Interviewer: What is the target, and where does the binder sit?

Designer: The target is the UPF0102 protein H0V00_01605, from the Terrabacteria group. A 63-residue minibinder lays two helices against a mostly helical site bordered by strands and loops. All structures and binding outcomes here are computed predictions, not measurements.

Interviewer: The target sequence is: MTRTARQGLGAAGERLARRHLEEQGFTFLAANWRYAGGELDLVMRDGDVLIFVEVKTRRGERLGAAEESLTPVQAGRLLRAAQLFLAARPEFADTFWRIDLMAITLGPSGAVSRLTHIPNAVQSP

The starting binder, our first parent sequence, is: MFTEEDRERIRELRREKRRTQKELREELERAGVSEGEIERRLEQLRRVFNGMLERYSRAVDAR

In silico complex, binder last:
Amino acid sequence: MTRTARQGLGAAGERLARRHLEEQGFTFLAANWRYAGGELDLVMRDGDVLIFVEVKTRRGERLGAAEESLTPVQAGRLLRAAQLFLAARPEFADTFWRIDLMAITLGPSGAVSRLTHIPNAVQSP
Amino acid sequence: MFTEEDRERIRELRREKRRTQKELREELERAGVSEGEIERRLEQLRRVFNGMLERYSRAVDAR
């Protein structure tokens, strides 16, 4: 898979994740937020709760459950990025928040073959 | 039972807890965030990592 194809796959997965969450009643706040080396794929709201969504997208058959969990390194990066986002946005100072994982598998046609939404994939306050 | 793999996973989590705290504090200081706010955010981060460590320990003990 070329670098350009891999970048396109990630962007497609993020669009699908956003659409899915909007259909579930979530409100979109930001995509591809970057600051000080922190990165957040999607920032959504579900009522009064702020949701930082990590999106993992792949093609083909599912091999294992690695894409449906977060490693300690991934969790640390997401927690740091979430805290930087919160610090930059005082309006969220007392807002409940959590980190979710959305794993998306695309079939050969580019249609969603599997979509798994894992709420609270990192224990949050 | 605690295996070497289990011990390595715990070490990895502790390492990430330390690294993430250090990096977050440095960036918040650079951004001029008050010490009170910095400590509040570090405490939240520590609670999350401690929860991950506790959940992992429970899962190992349940095997």

Take T20S+R47E+V48Q. On the binder's first helix, T20 touches target G76; on its second, R47 has no lasting contact and V48 meets target L79 and Q123. Tell me what these mutations do to affinity.

Designer: They raise predicted affinity, and this design becomes the parent sequence. Q48 lies against target L79 and W97, while E47 stays free. S20 and binder E23 gain contact with target R80, and binder E16 forms a salt bridge to it. Better pairing of that positive charge may help, though no mutation can be credited alone.

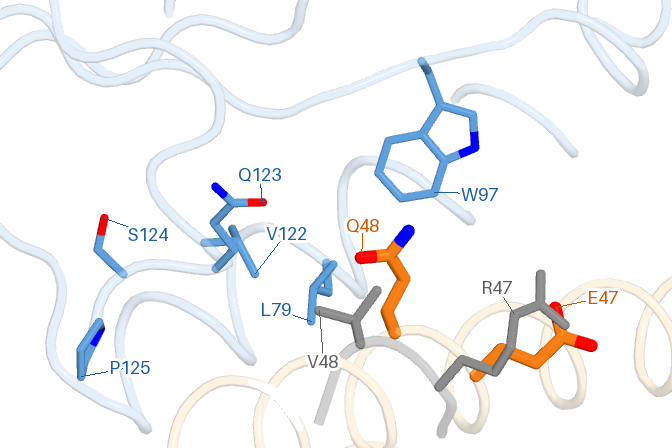
V48Q and R47E near target L79, W97 and Q123, with old side chains gray, new ones orange and target residues blue. The close-ups each come from a single predicted structure, whose polar contacts are dashed; the text follows the consensus of the predictions, so the two can differ.

Interviewer: Binder S20 touches target R80, while E27, further along that helix, pairs with the same arginine and touches target L84. Would S20E+E27Y likely compromise the binder's hold?

Designer: Yes, the predicted loss is large. E20 gains a salt bridge to target R80, but binder positions 16, 23 and 27 lose theirs. Y27 rests on target A36 and L84. One new charge pair probably cannot replace that network.

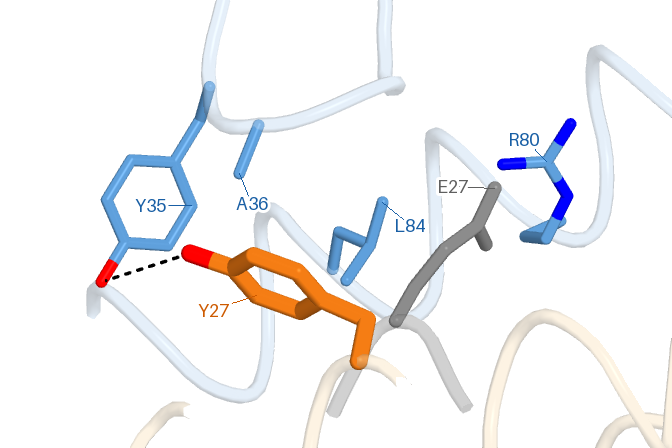
E27Y beside target Y35, A36, R80 and L84.

Interviewer: Consider R9M+E37R+G51A. First-helix R9 grazes target P72; on the second helix, E37 grazes target L86 and A87, and G51 has no stable partner. Does this raise, lower or preserve binding?

Designer: It lowers predicted binding sharply. M9 meets target P72, A51 meets target P125, and R37 touches target P90 and hydrogen-bonds to the backbone of target A87. However, binder E16 trades target R80 for R77, which may outweigh those additions.

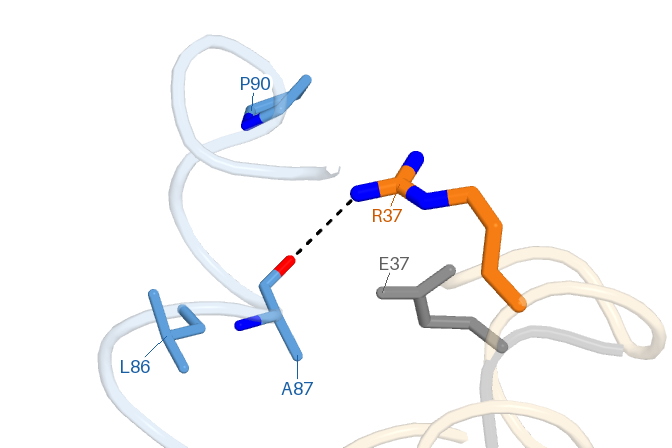
E37R beside target L86, A87 and P90.

Interviewer: Binder E16 and E23 both form salt bridges with target R80, and E16 also touches target P72, V73 and G76. Tell me what E16Q+E23L does to affinity.

Designer: Predicted affinity falls steeply, and no reliable bound arrangement emerges. Both mutations remove negative charge beside the arginine, a plausible cause.

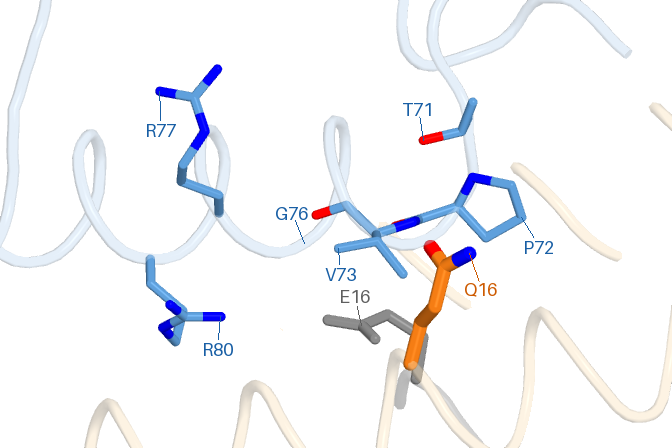
E16Q with target P72, V73, G76 and R80.

Interviewer: Would E27A+N50D compromise the hold? E27 contacts target R80 and L84, while second-helix N50 has no regular partner.

Designer: Yes, severely, in the prediction. A27 only skims target Y35, A36 and L84, D50 stays free, and binder L28 leaves target L84. Alanine has neither glutamate's reach nor its charge, which may loosen this end of the helix.

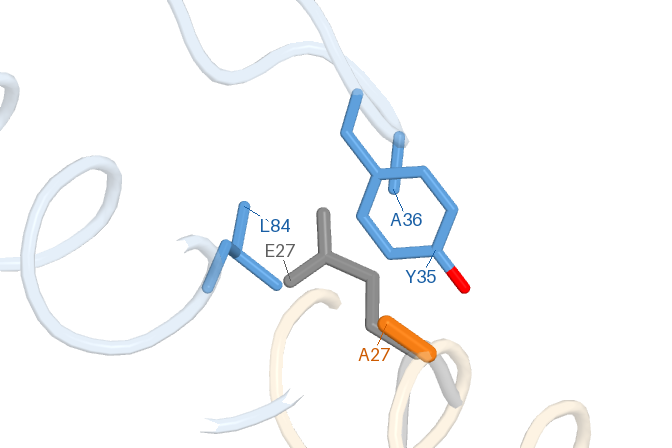
E27A near target Y35, A36 and L84.

Interviewer: Consider F2W+R9M+E37R. F2, in the binder's opening loop, has no lasting contact; R9 brushes target P72, and E37 brushes target L86 and A87. Is binding raised, lowered or preserved?

Designer: Lowered, by the prediction. The binder shifts, with M9 against target P72 and V73, R37 just reaching target A93 and D94, and W2 free. Binder E16 slips off target P72 and V73, so the new seating may fit less well.

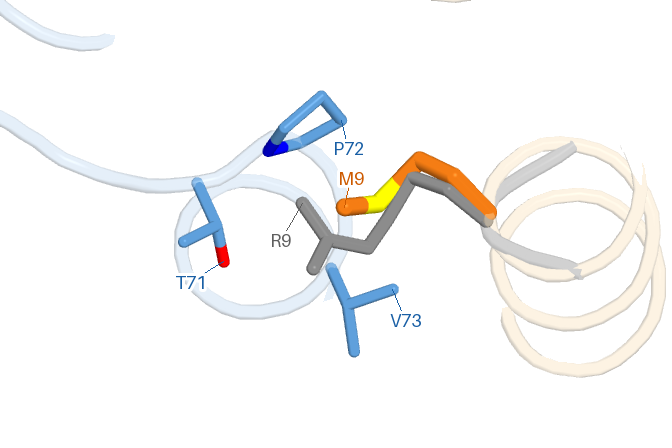
R9M near target T71, P72 and V73.

Interviewer: Tell me what E23I+R41K does to affinity. E23 pairs with target R80; second-helix R41 hydrogen-bonds to target Q83 and leans on target L86.

Designer: Computed affinity drops greatly. I23 still touches target R80 but cannot form a salt bridge, and K41 hardly reaches target Q83. Lysine keeps the charge, but may lack the length and hydrogen-bonding geometry that arginine supplies.

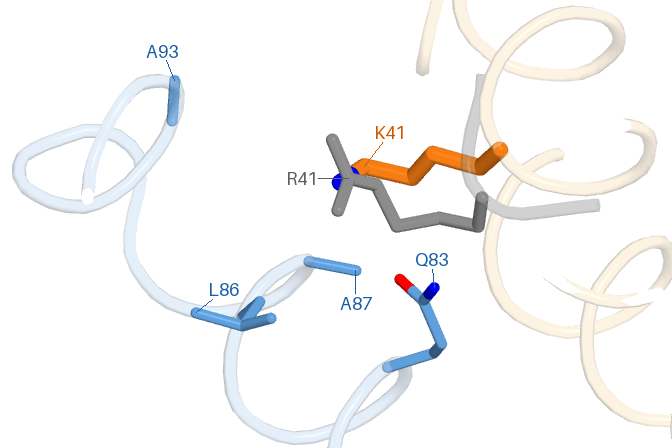
R41K beside target Q83, L86 and A87.

Interviewer: First-helix L28 rests on target L84, and binder R41 on target Q83 and L86. Would L28I+R41V loosen the hold?

Designer: Yes, the expected hold is far weaker, with no dependable placement. Valine cannot make arginine's side-chain hydrogen bond, and both replacements branch near the backbone, which helices tend to disfavor. Either could contribute.

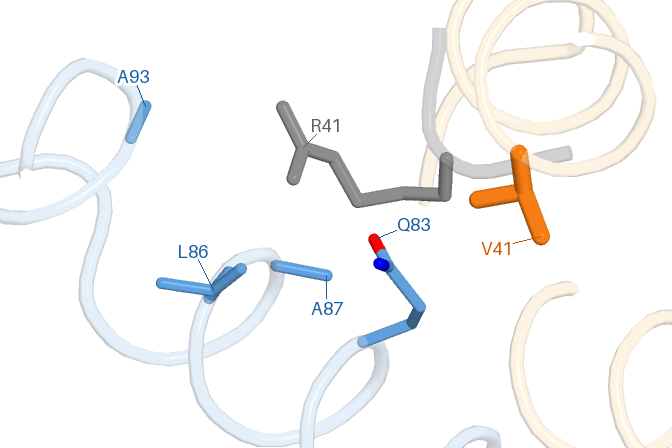
R41V with target Q83, L86 and A87.

Interviewer: Consider L28G+Q48N+A59K. L28 touches target L84, Q48 touches target L79 and W97, and A59, late in the second helix, has no steady partner. Which way does binding go, if any?

Designer: Far down in the prediction, which leaves the binder's position uncertain. Glycine removes a hydrophobic side chain and may destabilize the helix, while asparagine may be too short for glutamine's contacts.

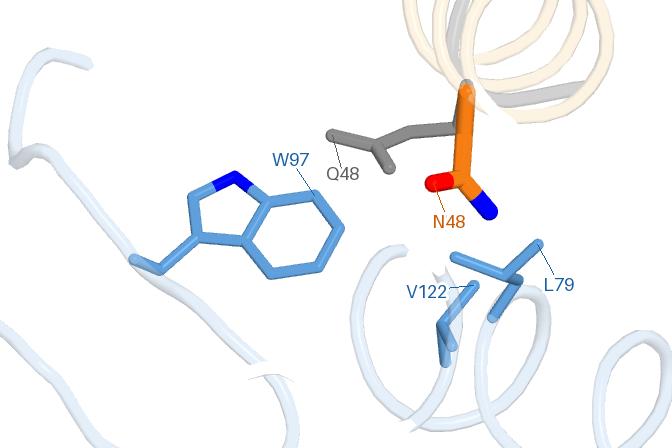
Q48N near target L79, W97 and V122.

Interviewer: Binder R41 and Q44 both hydrogen-bond to target Q83, while Y56, on the same helix, has no lasting contact. Tell me what R41F+Q44M+Y56L does to affinity.

Designer: It greatly lowers modelled affinity, and no trustworthy complex forms. Phenylalanine and methionine probably leave the amide of target Q83 without its polar partners.

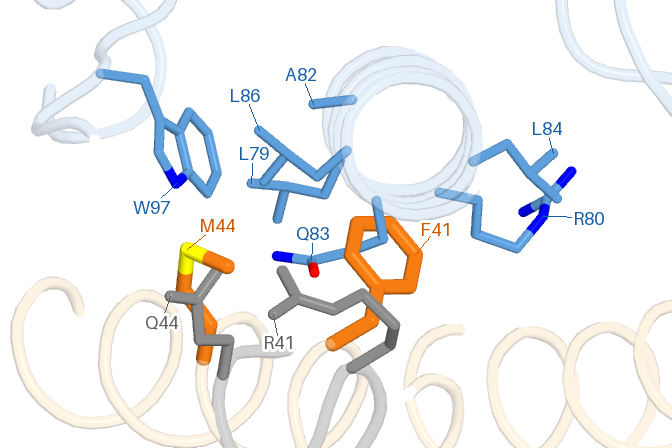
R41F and Q44M around target Q83, L86 and W97.

Interviewer: Would E16Q+M52L compromise the hold? E16 contacts target P72, V73, G76 and R80; second-helix M52 sits against target V122.

Designer: Yes, a large loss is predicted. Q16 hydrogen-bonds to the backbone of target V73, and L52 moves to target A75 and L79. Binder positions 16 and 27 both lose their salt bridges to target R80, which the new contacts apparently cannot offset.

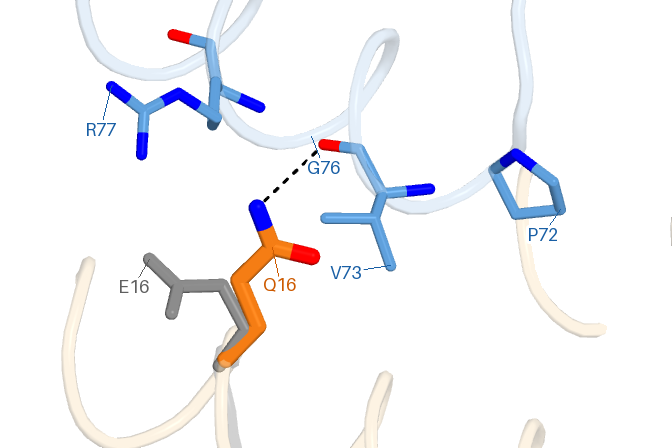
E16Q beside target P72, V73, G76 and R77.

Interviewer: Consider S20N+L24W+R55H. S20 touches target R80, first-helix L24 nestles among target R80, Q83 and L84, and second-helix R55 meets target Q123. Does this raise, lower or preserve binding?

Designer: It lowers computed binding drastically, with no arrangement certain enough to read. Larger side chains at 20 and 24 may crowd the middle of the interface.

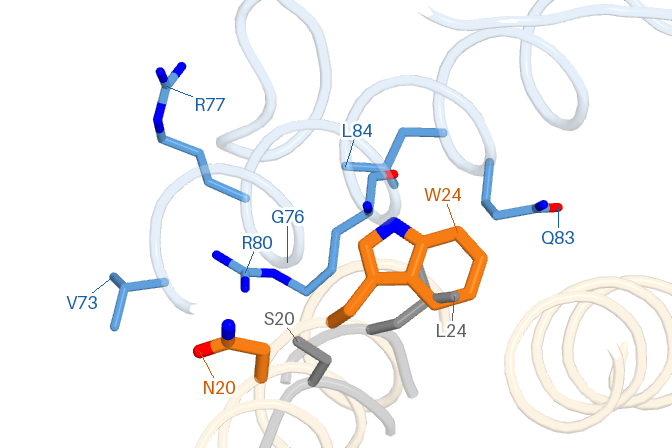
L24W and S20N facing target G76, R80, Q83 and L84.

Interviewer: First-helix R19 puts positive charge near target R80. On the second helix, L45 touches target L79, and F49 touches target G76 and L79. Tell me what R19K+L45I+F49Y does to affinity.

Designer: Predicted affinity is much lower. K19 has no stable contact, I45 keeps target L79, and Y49 keeps only target G76. Binder E16 also loses its bridge to target R80. Altered hydrophobic packing may cost more than any relief from repulsion gains.

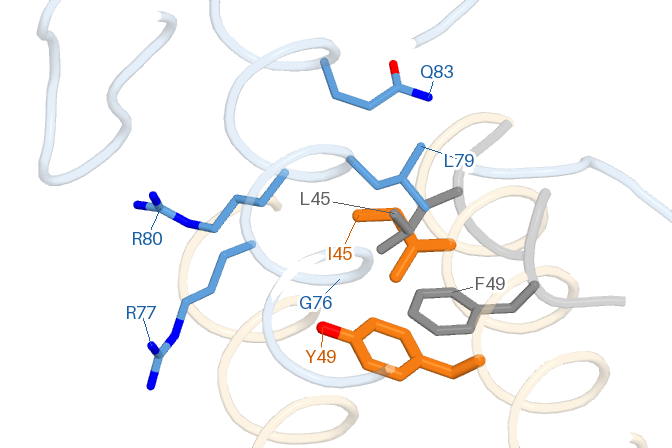
F49Y and L45I near target G76, L79 and R80.

Interviewer: First-helix E12 lies against target P72, and binder R41 against target Q83 and L86. Would E12I+R41D weaken the hold?

Designer: Very substantially, the prediction suggests, and it offers no convincing placement. Short, negative aspartate probably cannot reproduce arginine's contacts, though I12 may share the blame.

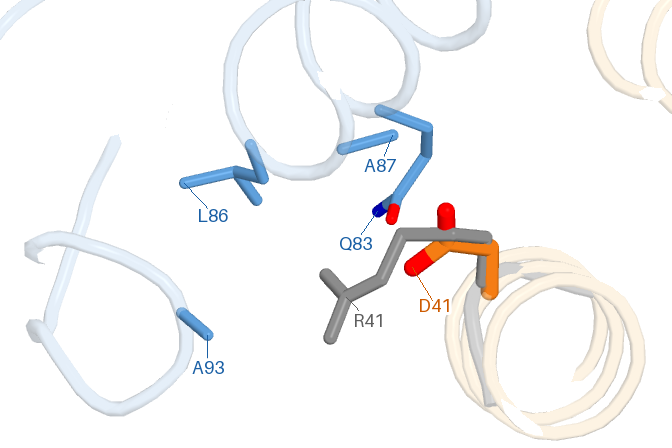
R41D beside target Q83, L86 and A87.

Interviewer: Consider Q44E+M52L, where Q44 hydrogen-bonds to target Q83 and M52 touches target V122. Does binding rise, fall or stay level?

Designer: Modelled binding falls. The binder shifts, E44 only brushes target Q83 and W97, and L52 touches target A75, L79 and V122. Glutamate lacks glutamine's hydrogen-bond donor, which may explain the missing bond.

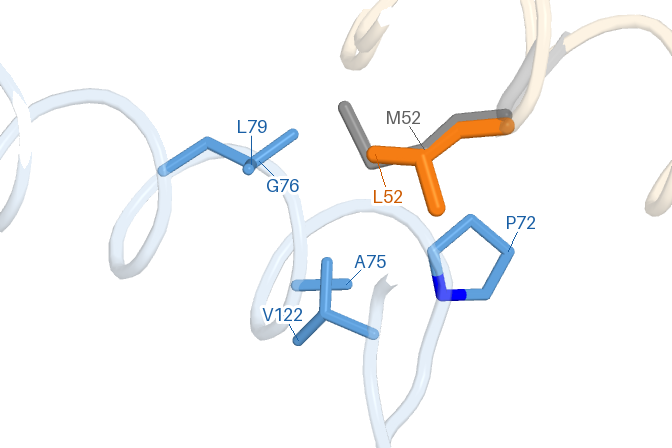
M52L near target A75, L79 and V122.

Interviewer: Tell me what E12Q+E16H+V33T does to affinity. E12 and E16 touch target P72, E16 also pairs with target R80, and V33, in the binder's connecting loop, grazes target Y35 and A87.

Designer: Expected affinity drops sharply, and the binder finds no well-defined position. Losing the charge at 16 is a plausible cause, consistent with the designs containing E16Q.

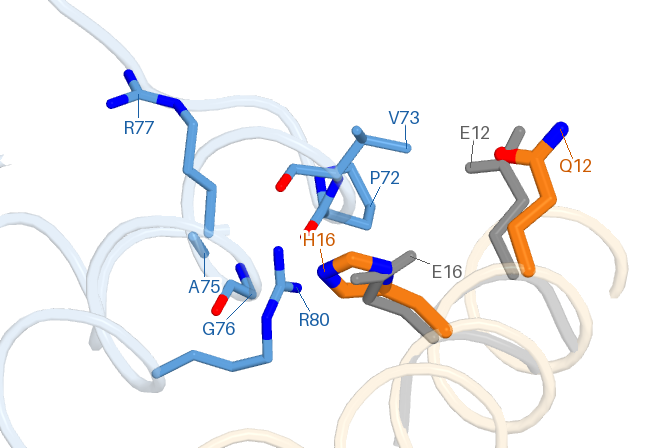
E16H and E12Q near target P72, V73 and R80.

Interviewer: Would F2W+E37R compromise the hold? F2 has no stable partner, and E37 lightly touches target L86 and A87.

Designer: Unlikely; the predicted hold tightens, and this design becomes the parent sequence. R37 hydrogen-bonds to the backbone of target A87, binder Q44 settles against target Q83 and W97, and binder Q48 hydrogen-bonds to target Q123. Arginine's long reach to a backbone carbonyl may help. W2 stays free, but its contribution cannot be separated. The earlier F2W+R9M+E37R design differs only by R9M, so that mutation looks harmful in this setting.

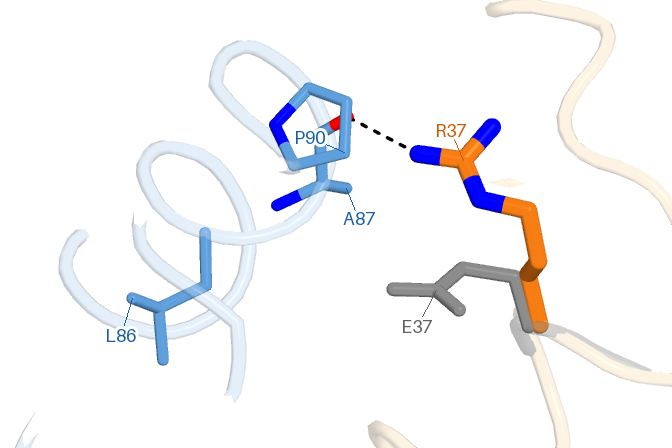
E37R with target L86, A87 and P90.

Interviewer: Consider E16Q+M52L on this new parent sequence. E16 contacts target P72, V73, G76 and R80, and M52 contacts target V122. Does it raise, lower or preserve binding?

Designer: It lowers predicted binding. The binder shifts, Q16 bonds to the backbone of target V73, and L52 meets target A75 and L79. Target R80 loses its salt bridge from position 16 and its hydrogen bond from binder S20, again suggesting that this network matters.

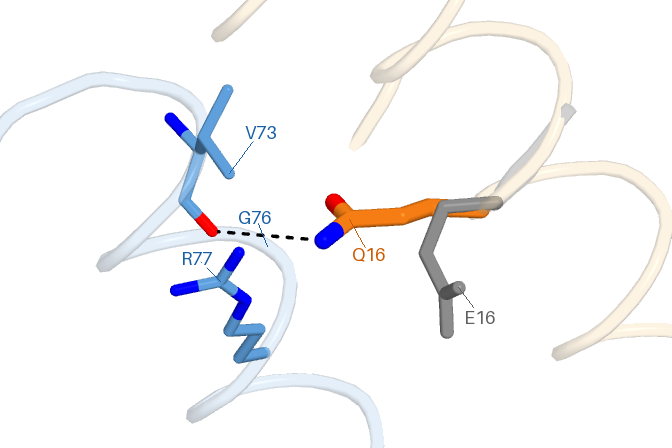
E16Q near target V73, G76 and R77.

Interviewer: Which design is best overall?

Designer: The one carrying F2W+T20S+E37R+R47E+V48Q, which has a confidently modelled interface and is predicted to bind better than the start. Its sequence is: MWTEEDRERIRELRREKRRSQKELREELERAGVSEGRIERRLEQLREQFNGMLERYSRAVDAR

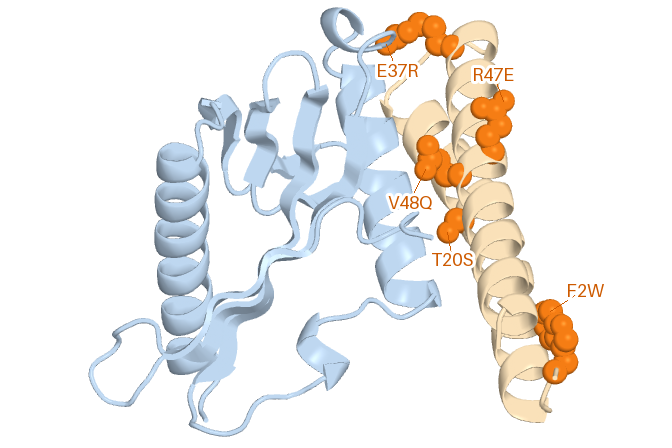
The whole final complex, with the target pale blue, the binder pale orange and side chains that differ from the start as orange spheres.

Interviewer: What does this target want from a binder?

Designer: The predictions favor surrounding target R80 with glutamates at binder positions 16, 23 and 27, plus a small serine at 20. They favor long hydrogen-bonding side chains on the second helix: R41 and Q44 for target Q83, Q48 for target Q123, and R37 for the backbone of target A87. Hydrophobic residues complete the fit, with binder L13 on target P72, L24 and L28 on target L84, L45 and F49 on target L79, and M52 on target V122.

They disfavor designs that neutralize those glutamates, replace R41, enlarge positions 20 and 24, or carry R9M or M52L. Because the mutations come in groups, most of these preferences are inferences. Added contacts repeatedly accompany weaker predicted binding when the partners of target R80 or Q83 are disturbed, so the predictions favor keeping those partners in place while extending the interface.